Substitutions in a nanobody designed against a replication initiator domain

The binder covers a target surface where a helix runs into a polar loop, beside a hydrophobic patch of tryptophan, isoleucine and proline with lysines at its rim. The target is a bacterial replication initiator A N-terminal domain-containing protein, and the binder is a 121-residue nanobody, numbered sequentially rather than by an antibody scheme.

Target sequence: MTDYMTTTTELPPYFFFPWFLLDMGLTLTAKLAYALLLDRARLSQLNGWTDEAGRVYIIFPIEKIAEMLGKSMTTAKNVLAELEAAGLIERKRQQFSKPNHIYVKLPDGQKFSRP

Starting nanobody: QVQLVESGGALVQPGGSLRLSCAASGFISEYSVTRWYRQAPGKEREWVAYINSDTGRISYEDSVKGRFTISRDDARNTVYLQMNSLKPEDTAVYYCAKNYLDEDFNFYESWGQGTQVTVSS

Folding the sequences together gives this model.
Amino acid sequence: MTDYMTTTTELPPYFFFPWFLLDMGLTLTAKLAYALLLDRARLSQLNGWTDEAGRVYIIFPIEKIAEMLGKSMTTAKNVLAELEAAGLIERKRQQFSKPNHIYVKLPDGQKFSRP
Amino acid sequence: QVQLVESGGALVQPGGSLRLSCAASGFISEYSVTRWYRQAPGKEREWVAYINSDTGRISYEDSVKGRFTISRDDARNTVYLQMNSLKPEDTAVYYCAKNYLDEDFNFYESWGQGTQVTVSS
Repeated sequence: MTDYMTTTTELPPYFFFPWFLLDMGLTLTAKLAYALLLDRARLSQLNGWTDEAGRVYIIFPIEKIAEMLGKSMTTAKNVLAELEAAGLIERKRQQFSKPNHIYVKLPDGQKFSRP
Repeated sequence: QVQLVESGGALVQPGGSLRLSCAASGFISEYSVTRWYRQAPGKEREWVAYINSDTGRISYEDSVKGRFTISRDDARNTVYLQMNSLKPEDTAVYYCAKNYLDEDFNFYESWGQGTQVTVSS
């Protein structure tokens, strides 16, 4: 069921899709994944999930990332590799059997402007 | 859903010490952070101390550095706040809060009911 947006409509829950992603040569799935990981990092930030250097990190297994995207494990792995190659995330291996810590990175020194 | 119980609050003289405990009922994964907060009458709740059980990172609000020490005992499922050199301005209800991940990696937040600390001459 759907309704028209009116002058009194409150927006449903949303997450940020940064404008700089539109300019990047990433697959659409990778752009979506980055935005979703950034939202997860926002939750980590709010909940105090920081490493010894004060950097915000995410704990989210690749299986859960695939589920979140509605994609296969192979696609999720490829997407994370794509984002890492672009410098938009860093993965830090943990002790045996523990999920990686994922750090979300943003372009340094750039001005963010809307088209 | 984990329940938290604070204990150890008491009336003490300035310069005294107390150890607060934050005991969790039930399993909490290693992916948790614990914070102590305090709230004095008529004031906003303020952050006091932080410990990340995943990384071991610890930090303190500036006014308590060197006087308060946060620690954990995983075997007892308990986080402690050792408060030394207590001052009248430390008088407050102290709360612990835990932010943790469940088996599906969803975030949860639990708060204790608080324990009263009174520093009075």

At the start, CDR1 meets target Trp49, Ile59, Lys98 and Pro99. CDR2 follows the target loop from Gly48 to Tyr57 and reaches His101, while CDR3 spans the hydrophobic patch and the helix from Arg40 to Asn47. All structures and outcomes come from a prediction model and its scoring of the interface, with none confirmed by experiment. Each mutant is made from, and compared with, the best design so far.

1. L101S is predicted to bind far worse. Binder Leu101, in CDR3, rests against target Trp49 and Ile59, and with serine there the model finds no reliable pose. A small hydroxyl side chain probably cannot cover these nonpolar groups as leucine does, so leucine stays.

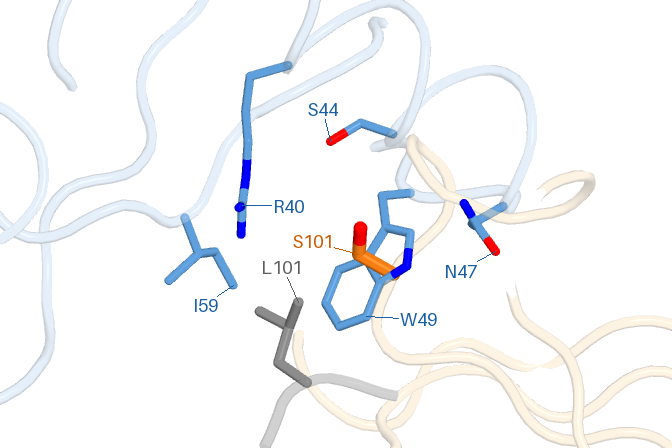
L101S is laid onto the earlier pose, with the old side chain in gray, the new one in orange and target residues, including Trp49 and Ile59, in blue. Throughout, dashed lines are the polar contacts of just the one model drawn; some don't hold up in repeat predictions, and the text doesn't count them.

2. With D54K, predicted affinity falls. Binder Asp54, in CDR2, hydrogen bonds to target Tyr57 and His101 and also lies against the tyrosine. The lysine mutant cannot be placed with confidence and is dropped. Lysine is longer, oppositely charged and unable to accept hydrogen bonds, and any of these differences could be responsible.

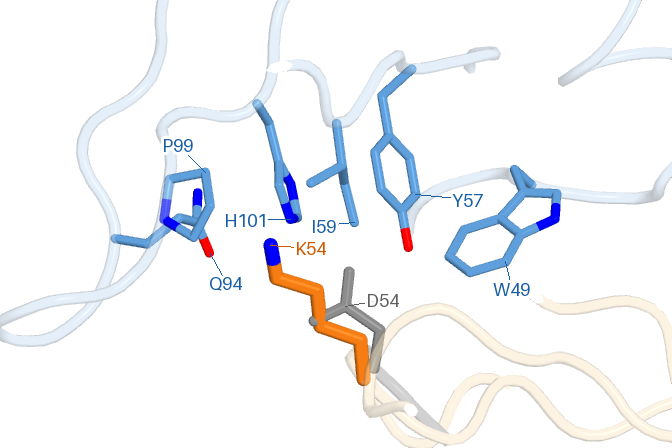
D54K is overlaid on the earlier pose near target Tyr57, Gln94 and His101.

3. D54I is also predicted to impair binding. Isoleucine offers no polar group to target Tyr57 or His101, and the pose is again uncertain. Because a neutral replacement loses ground as well as a positive one, the likely common cause is the loss of the aspartate's hydrogen bonds. The binder keeps Asp54.

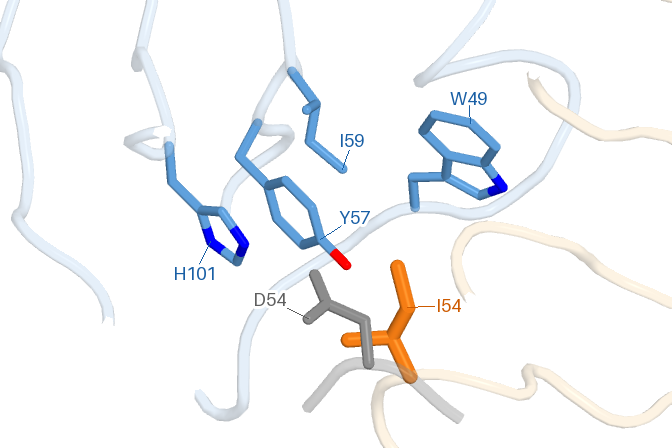
D54I is shown with target Trp49, Tyr57, Ile59 and His101.

4. Computed binding goes down sharply with F105D. Binder Phe105, in CDR3, sits against target Ile59, Phe60, Pro61 and Pro99, while its backbone hydrogen bonds to Arg40. No dependable complex emerges with aspartate, probably because burying a carboxylate on this nonpolar patch strips it of water with little in return.

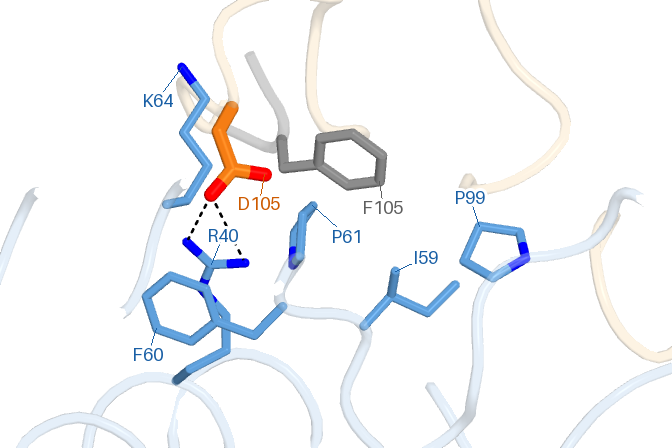
F105D appears among target Arg40, Ile59, Phe60, Pro61 and Pro99.

5. F105Q is predicted to bind worse. Glutamine is uncharged and longer than aspartate, which may explain the milder loss, but the model still cannot settle on a pose. An amide seems a poor substitute for a ring against the target's isoleucine and prolines.

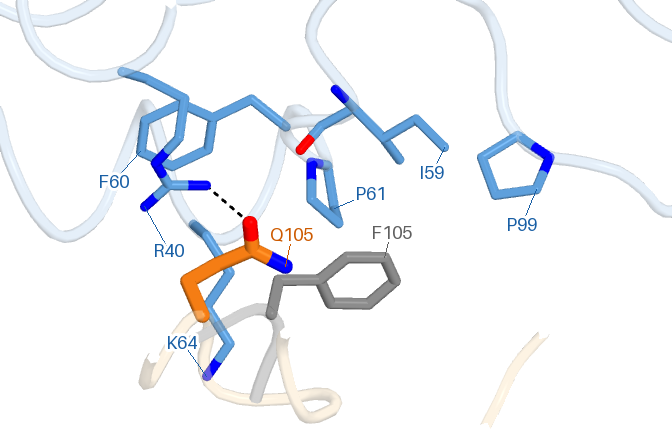
F105Q is drawn beside target Ile59, Phe60, Pro61 and Pro99.

6. F105G makes predicted affinity fall steeply. Glycine removes the side chain that covers the target patch around Pro61, and the binder's placement becomes unreliable. A backbone bond to target Arg40 remains chemically possible, so the loss suggests a need for the ring itself, although added loop flexibility may contribute. Binder Phe105 is retained.

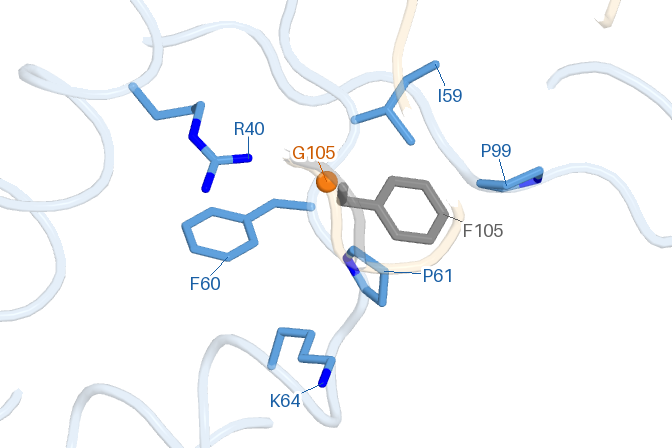
F105G is shown facing target Arg40, Ile59, Pro61 and Pro99.

7. T55I is predicted to improve binding. Binder Thr55, in CDR2, touches target Tyr57, and isoleucine keeps that contact while also reaching Asp51. Both side chains branch at the beta carbon, so the larger one plausibly fits the same space and covers more of the target loop. T55I is carried forward.

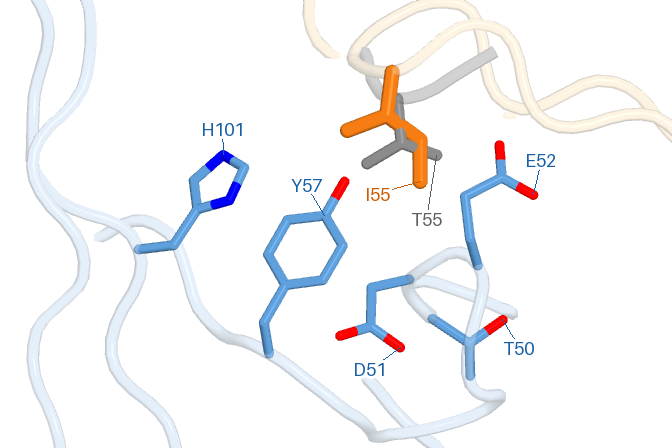
T55I lies next to target Thr50, Asp51, Glu52 and Tyr57.

8. N99P is far inferior by the score. Binder Asn99, near the start of CDR3, lies against target Asn47 and hydrogen bonds to it, whereas the proline mutant has no trustworthy pose. Proline lacks a hydrogen-bonding side chain and restricts the backbone, so it may also distort the loop that presents binder Leu101 and Phe105. It is not kept.

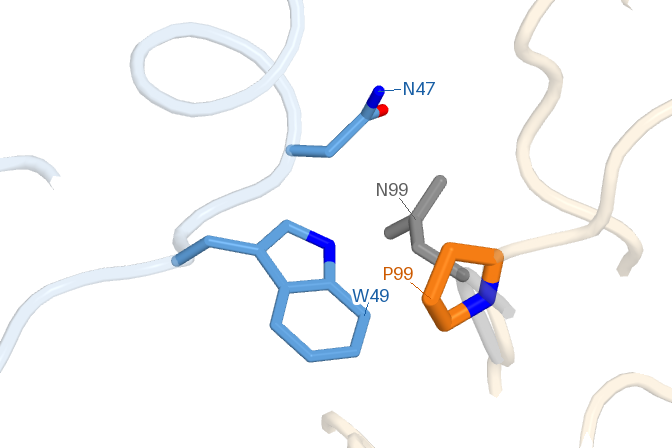
N99P is superimposed on the earlier pose beside target Asn47 and Trp49.

9. F105L is predicted to bind much worse. Although leucine is hydrophobic, no confident complex replaces the one in which the ring meets target Ile59, Phe60, Pro61 and Pro99. Together with the aspartate, glutamine and glycine results, this suggests that the patch favors the size and flat face of an aromatic ring, a common partner for proline. Phenylalanine stays.

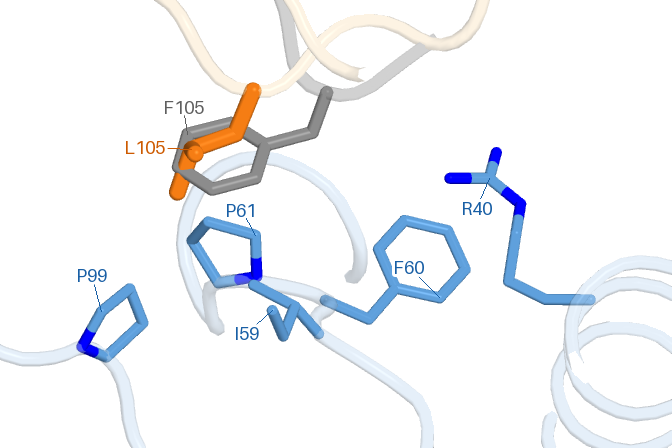
F105L is seen against target Ile59, Phe60, Pro61 and Pro99.

10. Predicted affinity rises with V33I. This CDR1 position contacts target Trp49 before and after, and the extra carbon may fill the space beside the indole more fully. Elsewhere, binder Arg35 gains a hydrogen bond to the backbone of target Asn47. Binder Tyr50 loses its packing against target Gly48, and binder Asn52 its bond to the target Thr50 backbone, so the gain may reflect a wider adjustment. V33I joins T55I in the best design so far.

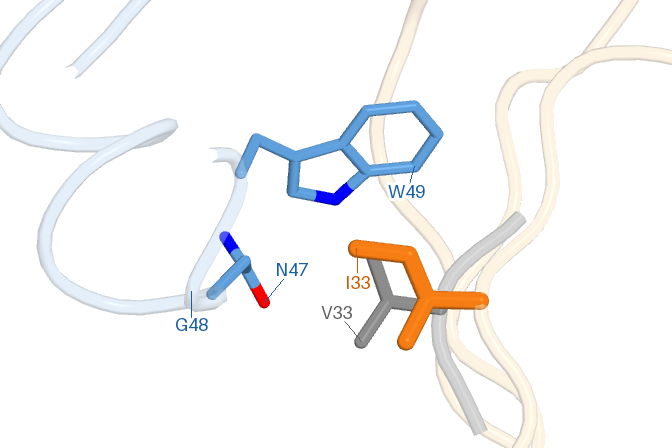
V33I is shown with target Asn47, Gly48 and Trp49.

11. With R35H, computed binding goes down. Binder Arg35, in CDR1, donates a hydrogen bond to the backbone of target Asn47, but histidine only grazes that residue and is presumably too short. Binder Asn99 also loses a hydrogen bond to target Trp49, and binder Phe107 its contact with Asn47. Arginine is retained.

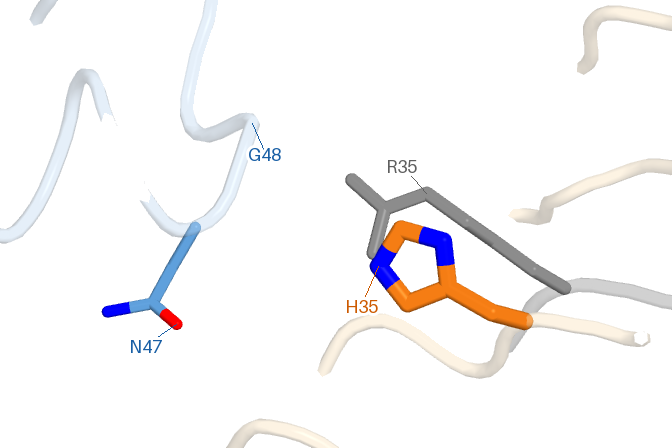
R35H is drawn near target Asn47 and Gly48.

12. D104S leaves predicted affinity about unchanged. Binder Asp104, in CDR3, forms a salt bridge with target Lys64, which serine hardly reaches, and binder Phe107 loses a contact with target Ser44. The ion pair appears to contribute little, as is common when water competes for both charges. With no gain, the design keeps aspartate.

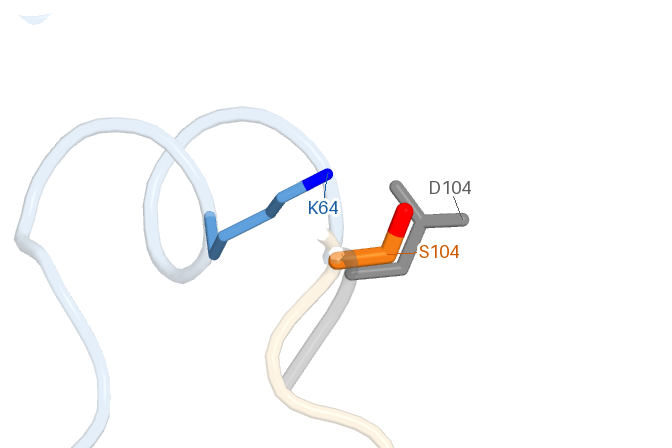
D104S is shown opposite target Lys64.

13. I55A is roughly equivalent by the score. Binder Ile55 contacts target Asp51 and Tyr57, whereas alanine only brushes Thr50 and Tyr57. Binder Ile33, Asn52 and Asp54 gain contacts with target Gly48, Trp49 and Ile59, respectively, while binder Tyr31, Asn99 and Phe107 lose interactions with Trp49. These shifts may offset one another. Since alanine does about as well, bulk alone is unlikely to explain isoleucine's advantage over threonine, and removal of the hydroxyl may matter. Isoleucine stays.

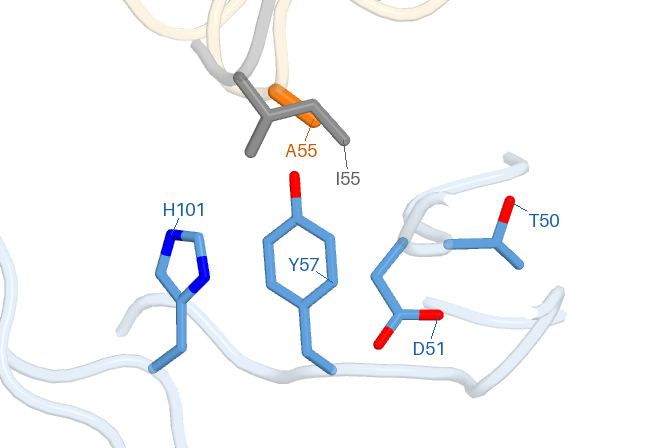
I55A appears with target Thr50, Asp51, Tyr57 and His101.

14. L101E is predicted to impair binding severely. In the best design so far, binder Leu101 leans on target Ile59, and glutamate leaves the complex poorly defined. Glutamate has the length that serine lacks, so the two results point to a need for nonpolar character. Leucine is kept.

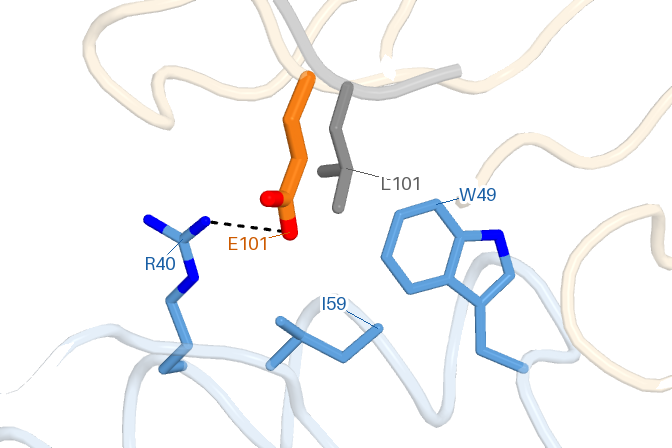
L101E is shown beside target Arg40, Trp49 and Ile59.

15. F107Q is predicted to bind worse. Binder Phe107, in CDR3, lies along target Arg40, Leu43, Ser44, Asn47 and Trp49. Glutamine still touches Leu43 and forms hydrogen bonds to Ser44, Asn47 and Trp49. Binder Arg57 also gains a bond to the target Asp51 backbone, while binder Asn99 loses its bond to Trp49. The new polar contacts apparently do not repay the loss of broad aromatic packing, and phenylalanine remains.

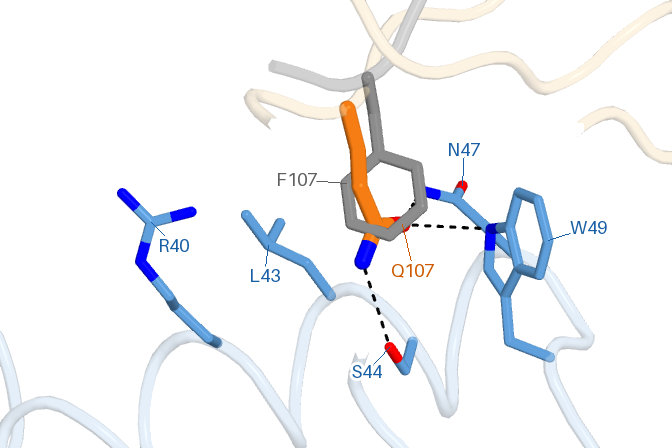
F107Q is drawn among target Arg40, Leu43, Ser44, Asn47 and Trp49.

16. Computed binding goes up with N99S. Binder Asn99 hydrogen bonds to target Asn47 and Trp49, whereas serine keeps only the Trp49 bond and sits against both residues. Binder Tyr50 regains its packing against target Gly48, and binder Arg57 bonds to the target Thr50 backbone. In exchange, binder Arg35 loses its bond to the target Asn47 backbone, and binder Ile55 and Phe105 part from target Tyr57 and Phe60, respectively. These mixed changes do not clearly explain the gain, though a small polar residue may fit better without proline's backbone restriction. N99S is carried forward.

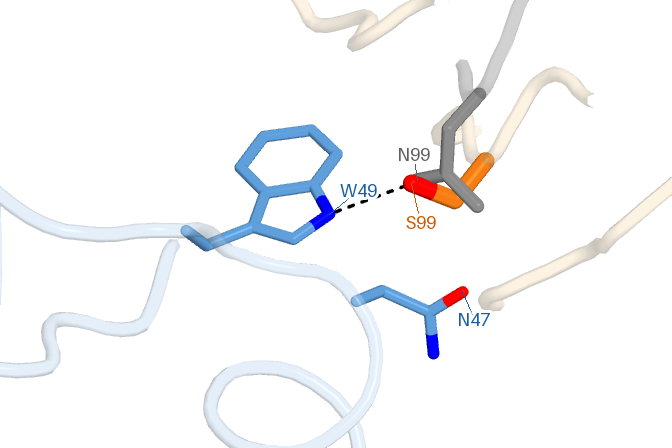
N99S is shown next to target Asn47 and Trp49.

17. With S32K, predicted affinity falls by a wide margin. Binder Ser32, in CDR1, has only marginal contact with target Trp49, yet the lysine mutant yields no reliable pose and is discarded. Lost contacts do not account for this. A long, charged side chain may crowd the interface or disturb the neighboring binder residues Tyr31 and Ile33.

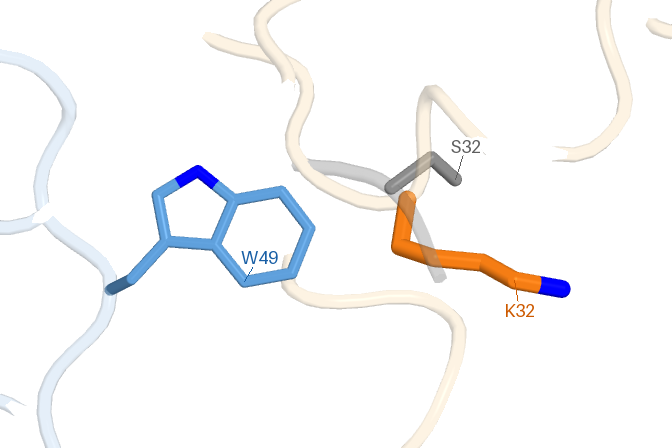
S32K is laid onto the earlier pose near target Trp49.

The best design overall is V33I+T55I+N99S. It is predicted to bind far better than the starting nanobody, and its interface is modelled with moderate confidence.

Final nanobody: QVQLVESGGALVQPGGSLRLSCAASGFISEYSITRWYRQAPGKEREWVAYINSDIGRISYEDSVKGRFTISRDDARNTVYLQMNSLKPEDTAVYYCAKSYLDEDFNFYESWGQGTQVTVSS

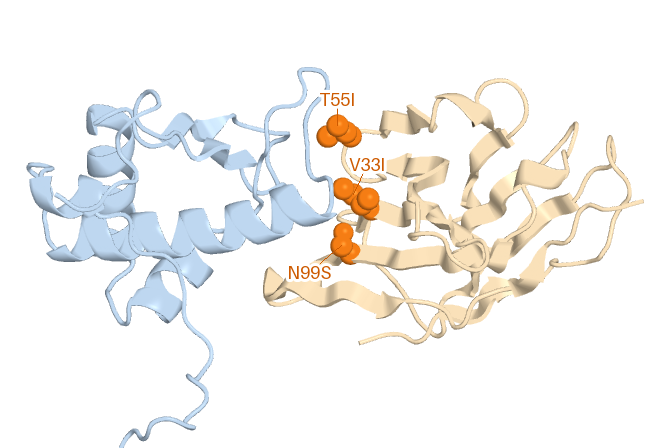
The whole final complex shows the target in pale blue and the binder in pale orange, with the side chains of V33I+T55I+N99S as orange spheres.

Against this target, the predictions favor a hydrophobic CDR3, with Leu101 on target Ile59, an aromatic Phe105 on target Ile59, Pro61 and Pro99, and Phe107 along the target helix and Trp49. They also favor particular polar partners: binder Asp54 to hydrogen bond with target Tyr57 and His101, and the long binder Arg35 to reach the target backbone, at Leu46 in the final model. Around target Trp49, the preferred binder residues are isoleucine at 33 and a small serine at 32 and 99.

Binder position 55 accepts isoleucine or alanine, and position 104 does about as well without its salt bridge. The predictions disfavor polar or charged residues at 101, loss of the ring at 105 or 107, lysine or isoleucine at 54, histidine at 35, proline at 99 and lysine at 32.